The site on the quinol monooxygenase YgiN from Hyphomicrobiales posed a mixed chemical problem: nonpolar helical side chains lay beside a glutamine, a lysine and a strand bearing two arginines. Covering nonpolar surface is generally favorable, whereas taking water away from polar groups has a cost, and a nanobody here faced both. All structures and binding effects were computed, and none was tested experimentally.

Target sequence: MSYIVVARWVAKKEHQGDIERILQEFVPQCLTEPGCRSFVAHQSVERPQEFLLYEHYGEEKDFTDHQATSHFKELVLQRAVPLLESRERVPYRILA

Starting nanobody: EVQLVESGGGLVQAGGSLRLSCVASGITFGDDILAWYRQPPGNERDWVATIIGSILFYADSVKGRFTVSRDNAKNTLYLQMNSLEPEDTATYYCWDDNGNIWGQGTLVTVSS

The predicted pose of the binder on its target:
């Protein structure tokens, strides 16, 4: 039932700090969602423009609900996406 | 090869309408989150509208005037732009969330 999402964001060189601040604002708001069990943003030690997001939802519908939130619209679609060099997102299921 | 190709831009008088199209090749839109962004001359790229399944999001500046839609059978994303204002002048870009894929852009110029 758990639905895992792993996202990798690479900030544009001049916008690394902006993405750091966006993620610091975004994560607490994601954690208010009833279906979001865990959400952890990581910054690469060796390549600080690179960020890894580990997201844990109760089920796939909870991820769909996450994408419908005002904070996803405001922080991801409106603010983050234009500042990113690349972004990918891959769903997983818990294996063990 | 994956490509998003926008079309439908051009010169239009204030108050006019345009319909933009974005056709994907090398991928199928399917359930992807799709959006339109725009870049006014000399400015940063701004978010315009997003479609996620049945959910439609719009920037405040275009709400009520623009409509985003998709036709999965034609693998096409649309932006209907009505009541155009000179401030809408920009290069408009199609974006697919799956793979962070951008089109080349189509220029819209709204003259007063």
């Amino acid at each position: 039932m758990s639905y895992i999402v792993v996202a990798r964001w690479v900030a544009k060189k001049e916008h690394q700090g902006d993405i750091e601040r966006i993620l610091q604002e975004f994560v607490p708001q994601c954690l208010t969602e009833p279906g979001c069990r865990s959400f952890v943003a990581h910054q690469s030690v060796e390549r600080p423009q690179e960020f890894l997001l580990y997201e844990h939802y109760g089920e796939e519908k909870d991820f769909t609900d996450h994408q419908a939130t005002s904070h996803f619209k405001e922080l991801v679609l409106q603010r983050a996406v234009p500042l990113l060099e690349s972004r990918e997102r891959v769903p997983y299921r818990i294996l063990a | 090869e994956v490509q998003l190709v926008e079309s439908g831009g051009g010169l239009v008088q204030a108050g006019g309408s345009l319909r933009l199209s974005c056709v994907a090749s090398g991928i199928t839109f399917g359930d992807d989150i799709l959006a339109w962004y725009r870049q006014p001359p000399g400015n940063e790229r701004d978010w315009v509208a997003t479609i996620i399944g049945s959910i439609l999001f719009y920037a405040d500046s275009v709400k009520g005037r623009f409509t985003v839609s998709r036709d999965n059978a034609k693998n096409t994303l649309y932006l209907q732009m009505n009541s155009l204002e000179p401030e809408d002048t920009a290069t408009y870009y199609c974006w697919d969330d799956n793979g962070n894929i951008w089109g080349q852009g189509t220029l819209v110029t709204v003259s007063s």

Numbering runs sequentially along each chain, without an antibody scheme. Below, residues numbered 63 to 89 are the target's, and all others are the binder's. Each candidate was built on and compared with the reference, the best design so far, initially the starting nanobody.

## Candidate 1: I33V

The I33V variant's affinity was estimated to be lower than the reference's. In CDR1, I33 had rested against Q67 and F72. Valine, one carbon smaller, only grazed Q67 and R89, and binder I55 lost contact with A68. The extra reach of isoleucine probably helped, and it was retained.

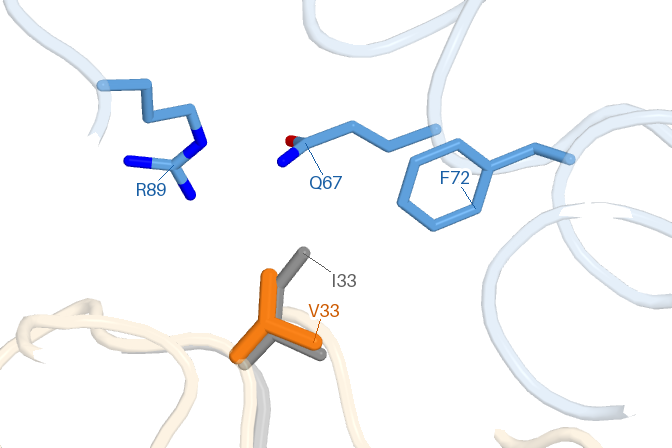
I33V near target Q67, F72 and R89, with the old side chain gray, the new one orange and target residues blue. Here and below, any dashes link polar atoms that lie close in one sampled model; the description keeps to bonds found in a majority of the models.

## Candidate 2: I52L+D97Y+G99T

Predicted affinity after I52L+D97Y+G99T stood far below that of the reference. In CDR3, D97 had formed salt bridges with R87 and R89. Tyrosine lay against both arginines and F72 and made a backbone hydrogen bond to R87, but offered no charge. L52 added contact with A68, while T99 found no lasting partner. Lost charge pairing was a plausible cause, although the three mutations were not separated.

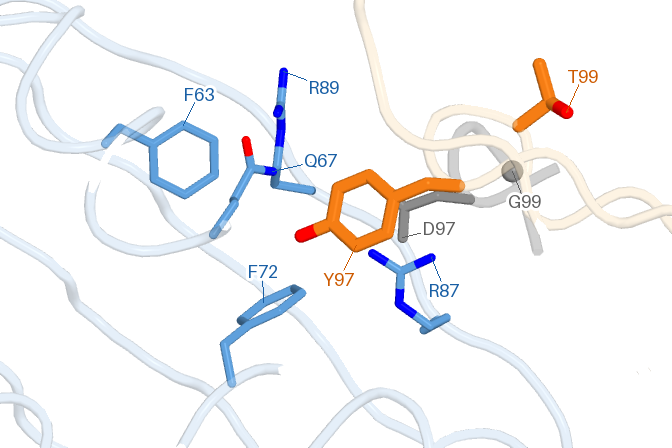
D97Y and G99T near target F63, Q67, F72, R87 and R89.

## Candidate 3: F57W

F57W was predicted to stabilize the complex. In CDR2, phenylalanine had touched A68 and K73, and the larger indole also reached T69 and L77. This broader coverage apparently outweighed the loss of packing between binder I52 and Q67. The variant became the reference.

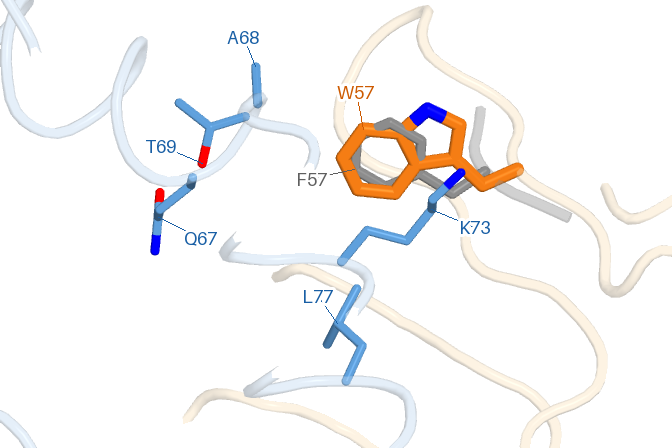
F57W near target A68, T69, K73 and L77.

## Candidate 4: N100W

Against the target, the N100W variant was predicted to perform better than the reference. Asparagine in CDR3 had leaned only on R87. Tryptophan spread across V81, L84, E85, S86 and R87 and hydrogen-bonded to the E85 backbone. Its broad ring seemed well suited to spanning the surface between helix and strand. N100W was carried forward.

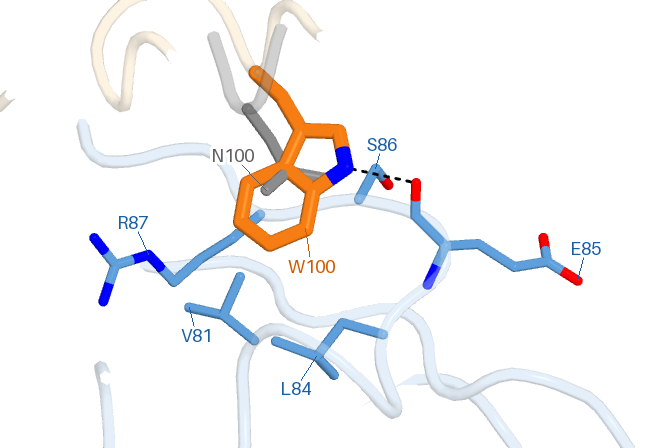
N100W near target V81, L84, E85, S86 and R87.

## Candidate 5: I52Q

In the modeled complex, the I52Q variant bound about as favorably as the reference. Isoleucine had only brushed Q67, whereas glutamine hydrogen-bonded to its backbone. Binder D97 also gained hydrogen bonds, but I33, I55 and W57 lost packing against F72, A68 and T69, respectively. Gains and losses may have canceled, and the reference stayed.

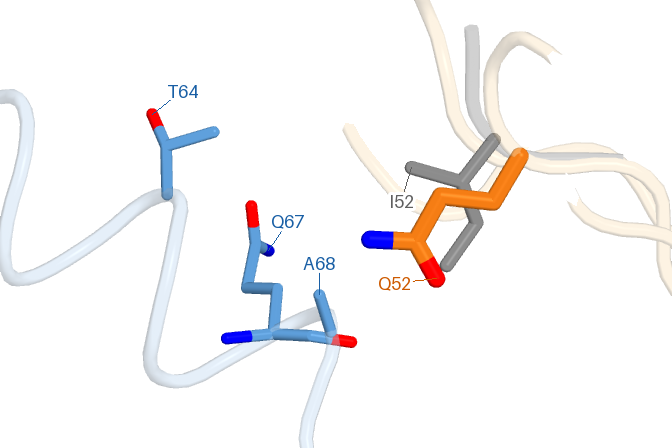
I52Q near target T64, Q67 and A68.

## Candidate 6: W57D

The W57D variant's affinity was estimated to be lower than the reference's. Aspartate formed a salt bridge with K73 but gave up the indole's contacts with A68, T69 and L77, and binder I33 slipped off Q67. In this background, the charge pair apparently did not repay the lost packing.

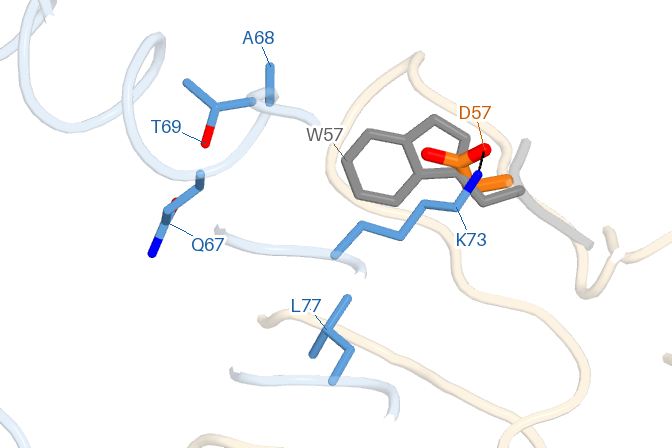
W57D near target A68, T69, K73 and L77.

## Candidate 7: I52Q+I55T+W57D

Predicted affinity after I52Q+I55T+W57D stood above that of the reference. Q52 hydrogen-bonded to the Q67 backbone, D57 traded broad packing for a salt bridge with K73, and T55 left A68 to skim K73. Binder D97 gained hydrogen bonds to Q67 and R87, while I33 and W47 lost some packing.

Alone, I52Q had been neutral and W57D unfavorable, so context seemed to matter. A more polar CDR2 may have settled differently against the helices, but I55T was never tried alone, and no single mutation could take the credit. All three entered the reference.

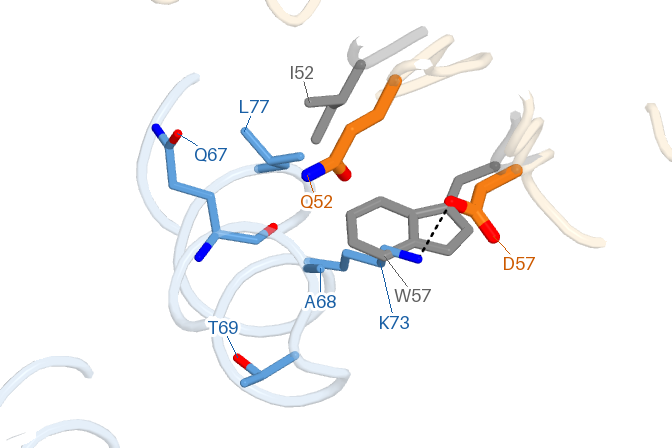
W57D and I52Q near target Q67, A68, T69, K73 and L77.

## Candidate 8: N98K

N98K was predicted to leave the complex's stability essentially unchanged. Both asparagine and lysine made only glancing contact with R87 and R89, which probably explained why an added positive charge was tolerated near them. The mutation was not kept.

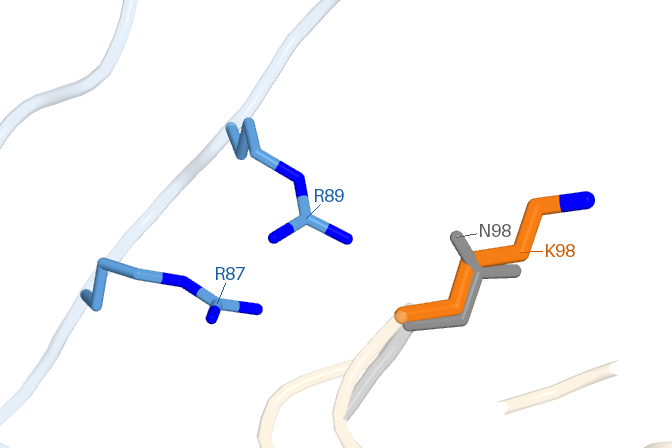
N98K near target R87 and R89.

## Candidate 9: T50R+W95I+N98S

Against the target, T50R+W95I+N98S was predicted to perform worse than the reference. R50 pressed more closely on L77 than threonine had and hydrogen-bonded to the Q67 backbone, but binder Q52 and D97 lost their bonds to Q67, and D57 its bridge to K73. I95 abandoned tryptophan's contacts with L77 and V81, while position 98 remained peripheral. Either the disturbed polar network or the lost packing could have been responsible.

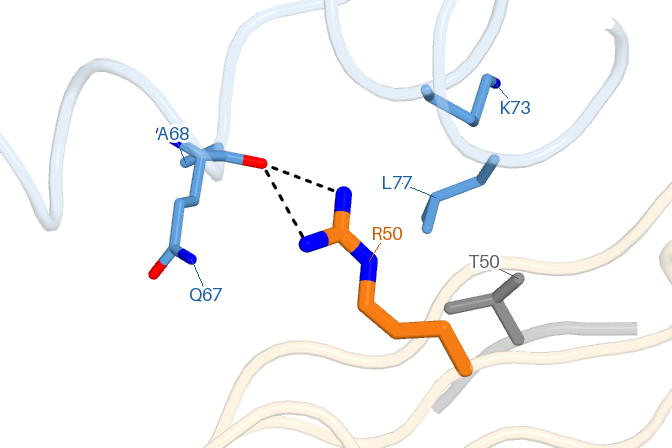
T50R near target Q67, A68, K73 and L77.

## Candidate 10: D97G

In the modeled complex, the D97G variant bound less favorably than the reference. Glycine preserved the backbone hydrogen bond to R87 but lost both salt bridges and the hydrogen bond to Q67. This suggested that the carboxylate itself mattered.

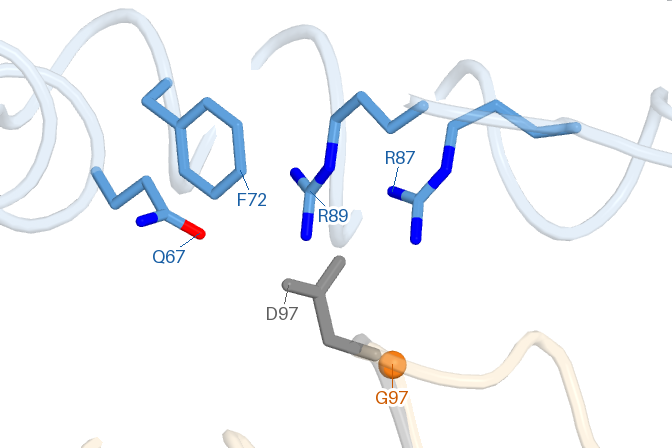
D97G near target Q67, F72, R87 and R89.

## Candidate 11: W100S

The W100S variant's affinity was estimated to be lower than the reference's. Tryptophan had covered V81, L84, S86 and R87, whereas serine reached only R87. Binder D97 also lost its backbone hydrogen bond. Serine was presumably too small to cover the patch.

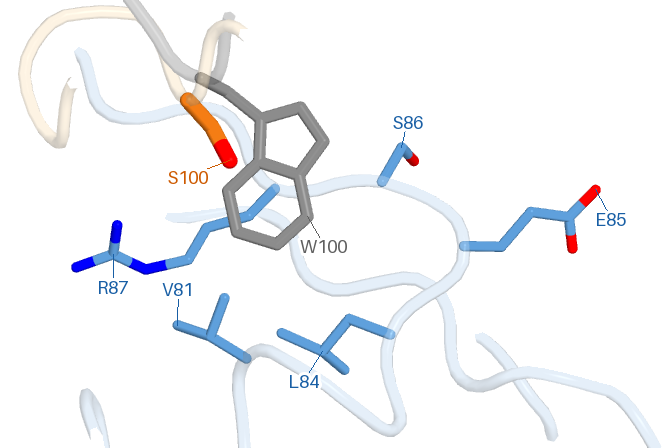
W100S near target V81, L84, S86 and R87.

## Candidate 12: W100V

Predicted affinity after W100V stood below that of the reference. Valine merely skimmed S86, R87 and E88, missing V81 and L84. Nonpolar character was apparently insufficient without the reach of the indole.

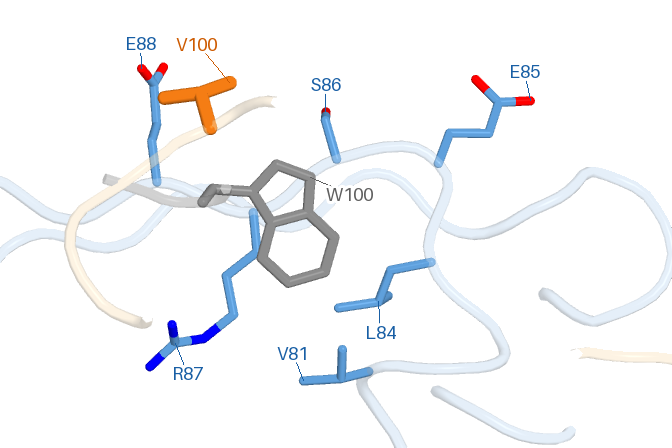
W100V near target V81, L84, S86, R87 and E88.

## Candidate 13: D97I

D97I was predicted to destabilize the complex greatly. Isoleucine gained contact with F72 and kept the backbone bond to R87, but forfeited the salt bridges and the bond to Q67. A nonpolar group here may have screened the arginines from water without balancing their charge, which would explain a larger penalty than glycine's.

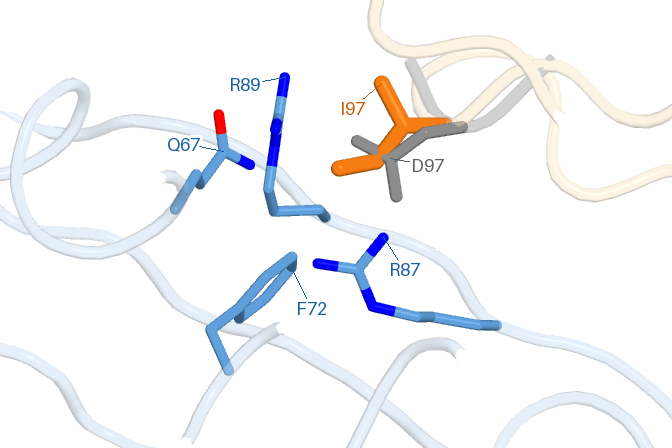
D97I near target Q67, F72, R87 and R89.

## Candidate 14: D97V

Against the target, the D97V variant was predicted to perform far worse than the reference. Like isoleucine, valine exchanged the carboxylate's interactions for contact with F72. In both variants binder N98 gained a hydrogen bond to R89, but a neutral amide seemed a poor replacement for a negative charge.

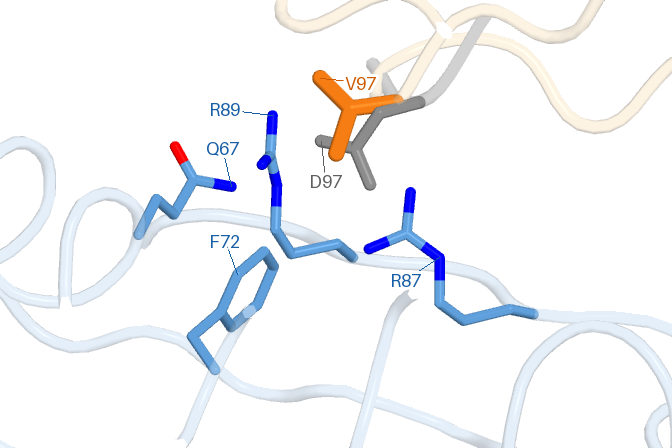
D97V near target Q67, F72, R87 and R89.

## Candidate 15: W95Y

In the modeled complex, the W95Y variant bound about as favorably as the reference. Tyrosine gave up packing against L77 and V81 and hydrogen-bonded to R87. Binder D97 changed hydrogen-bond partners and picked up contact with L77. The two arrangements appeared comparable, and W95 stayed.

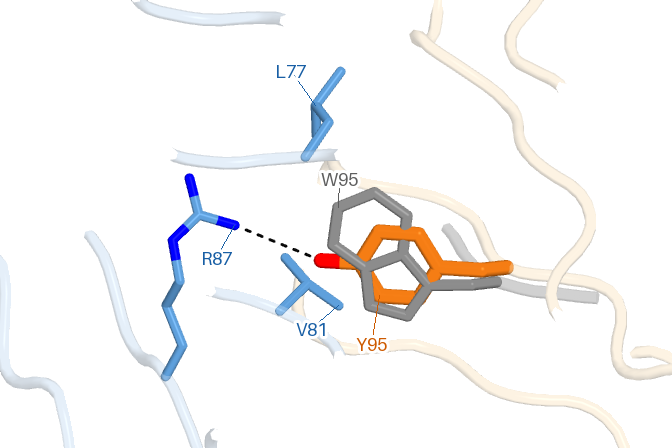
W95Y near target L77, V81 and R87.

## Candidate 16: W100G

The W100G variant's affinity was estimated to be lower than the reference's. Of tryptophan's contacts with V81, L84, S86 and R87, only a faint touch on R87 remained. As with serine and valine, lost coverage was the likely cause.

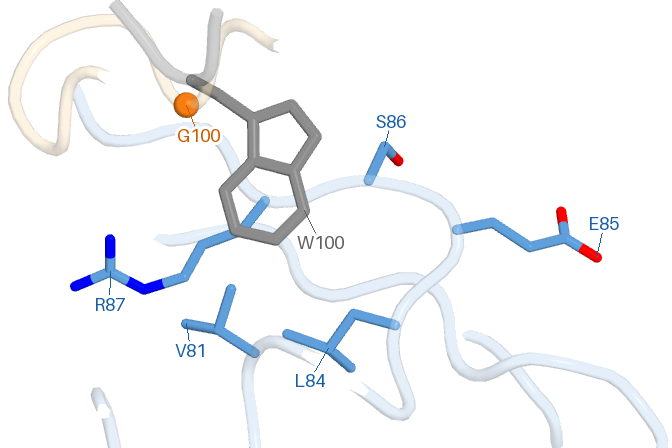
W100G near target V81, L84, S86 and R87.

## Candidate 17: D57V+D97S+N98E

Predicted affinity after D57V+D97S+N98E stood far below that of the reference. V57 touched K73 without pairing with its charge, and S97 scarcely reached R87. E98 formed a new salt bridge with R89, but this apparently could not make up for removing both aspartates.

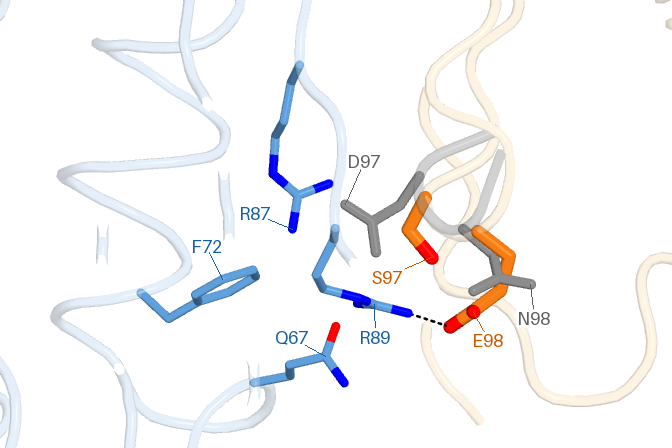
D97S and N98E near target Q67, F72, R87 and R89.

## Candidate 18: D57T+W95S+D97S

D57T+W95S+D97S was predicted to destabilize the complex severely. T57 lost K73, S95 lost L77 and V81, and S97 held the arginines only through backbone hydrogen bonds. Binder W100 also lost L84. Small hydroxyl side chains seemingly replaced neither charge nor bulk, although their individual costs were unresolved.

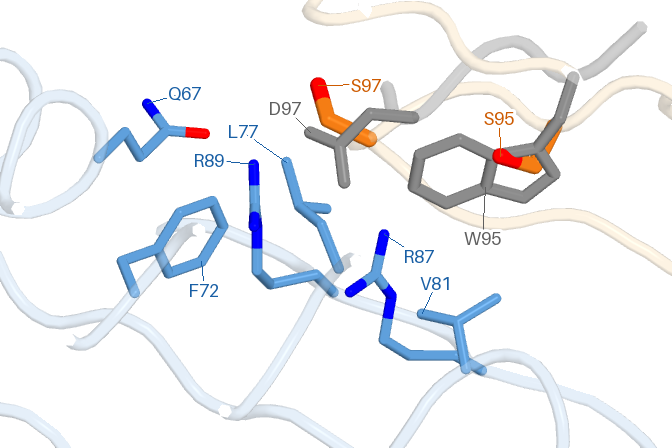
D97S and W95S near target Q67, L77, V81, R87 and R89.

## The final design and the target's preferences

Candidate 7 was the best design overall, with predicted binding far better than the start's. Relative to the starting nanobody, it carried I52Q+I55T+F57D+N100W.

Final sequence: EVQLVESGGGLVQAGGSLRLSCVASGITFGDDILAWYRQPPGNERDWVATIQGSTLDYADSVKGRFTVSRDNAKNTLYLQMNSLEPEDTATYYCWDDNGWIWGQGTLVTVSS

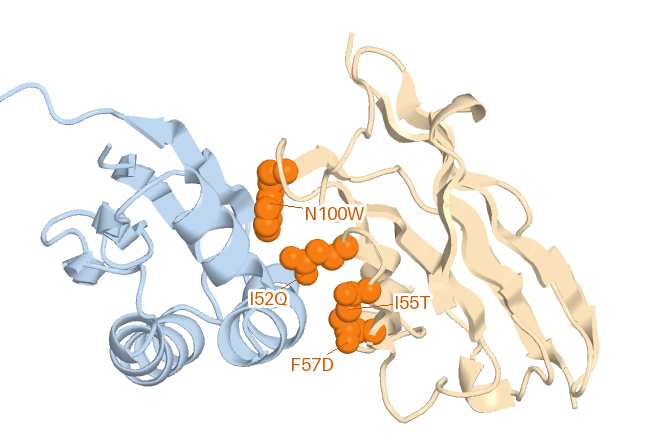
The final complex, with the target pale blue, the binder pale orange and side chains that differ from the start as orange spheres.

In CDR3, the predictions favored aspartate at 97, facing target R87, R89 and Q67, and tryptophan at 100, stretching from V81 to R87. Either tryptophan or tyrosine served at 95, and 98 tolerated lysine. In CDR1, isoleucine was preferred to valine at 33. Framework Y37, W47 and W102 contacted the target's helical stretch from L77 to P82, but were never varied.

In CDR2, the predictions favored Q52, T55 and D57 as a set, with an amide for the Q67 backbone and an acid for K73. With isoleucines at 52 and 55, tryptophan did better at 57. The changes to avoid, by these estimates, were shrinking position 100 and, above all, replacing the acid at 97 with a branched nonpolar side chain.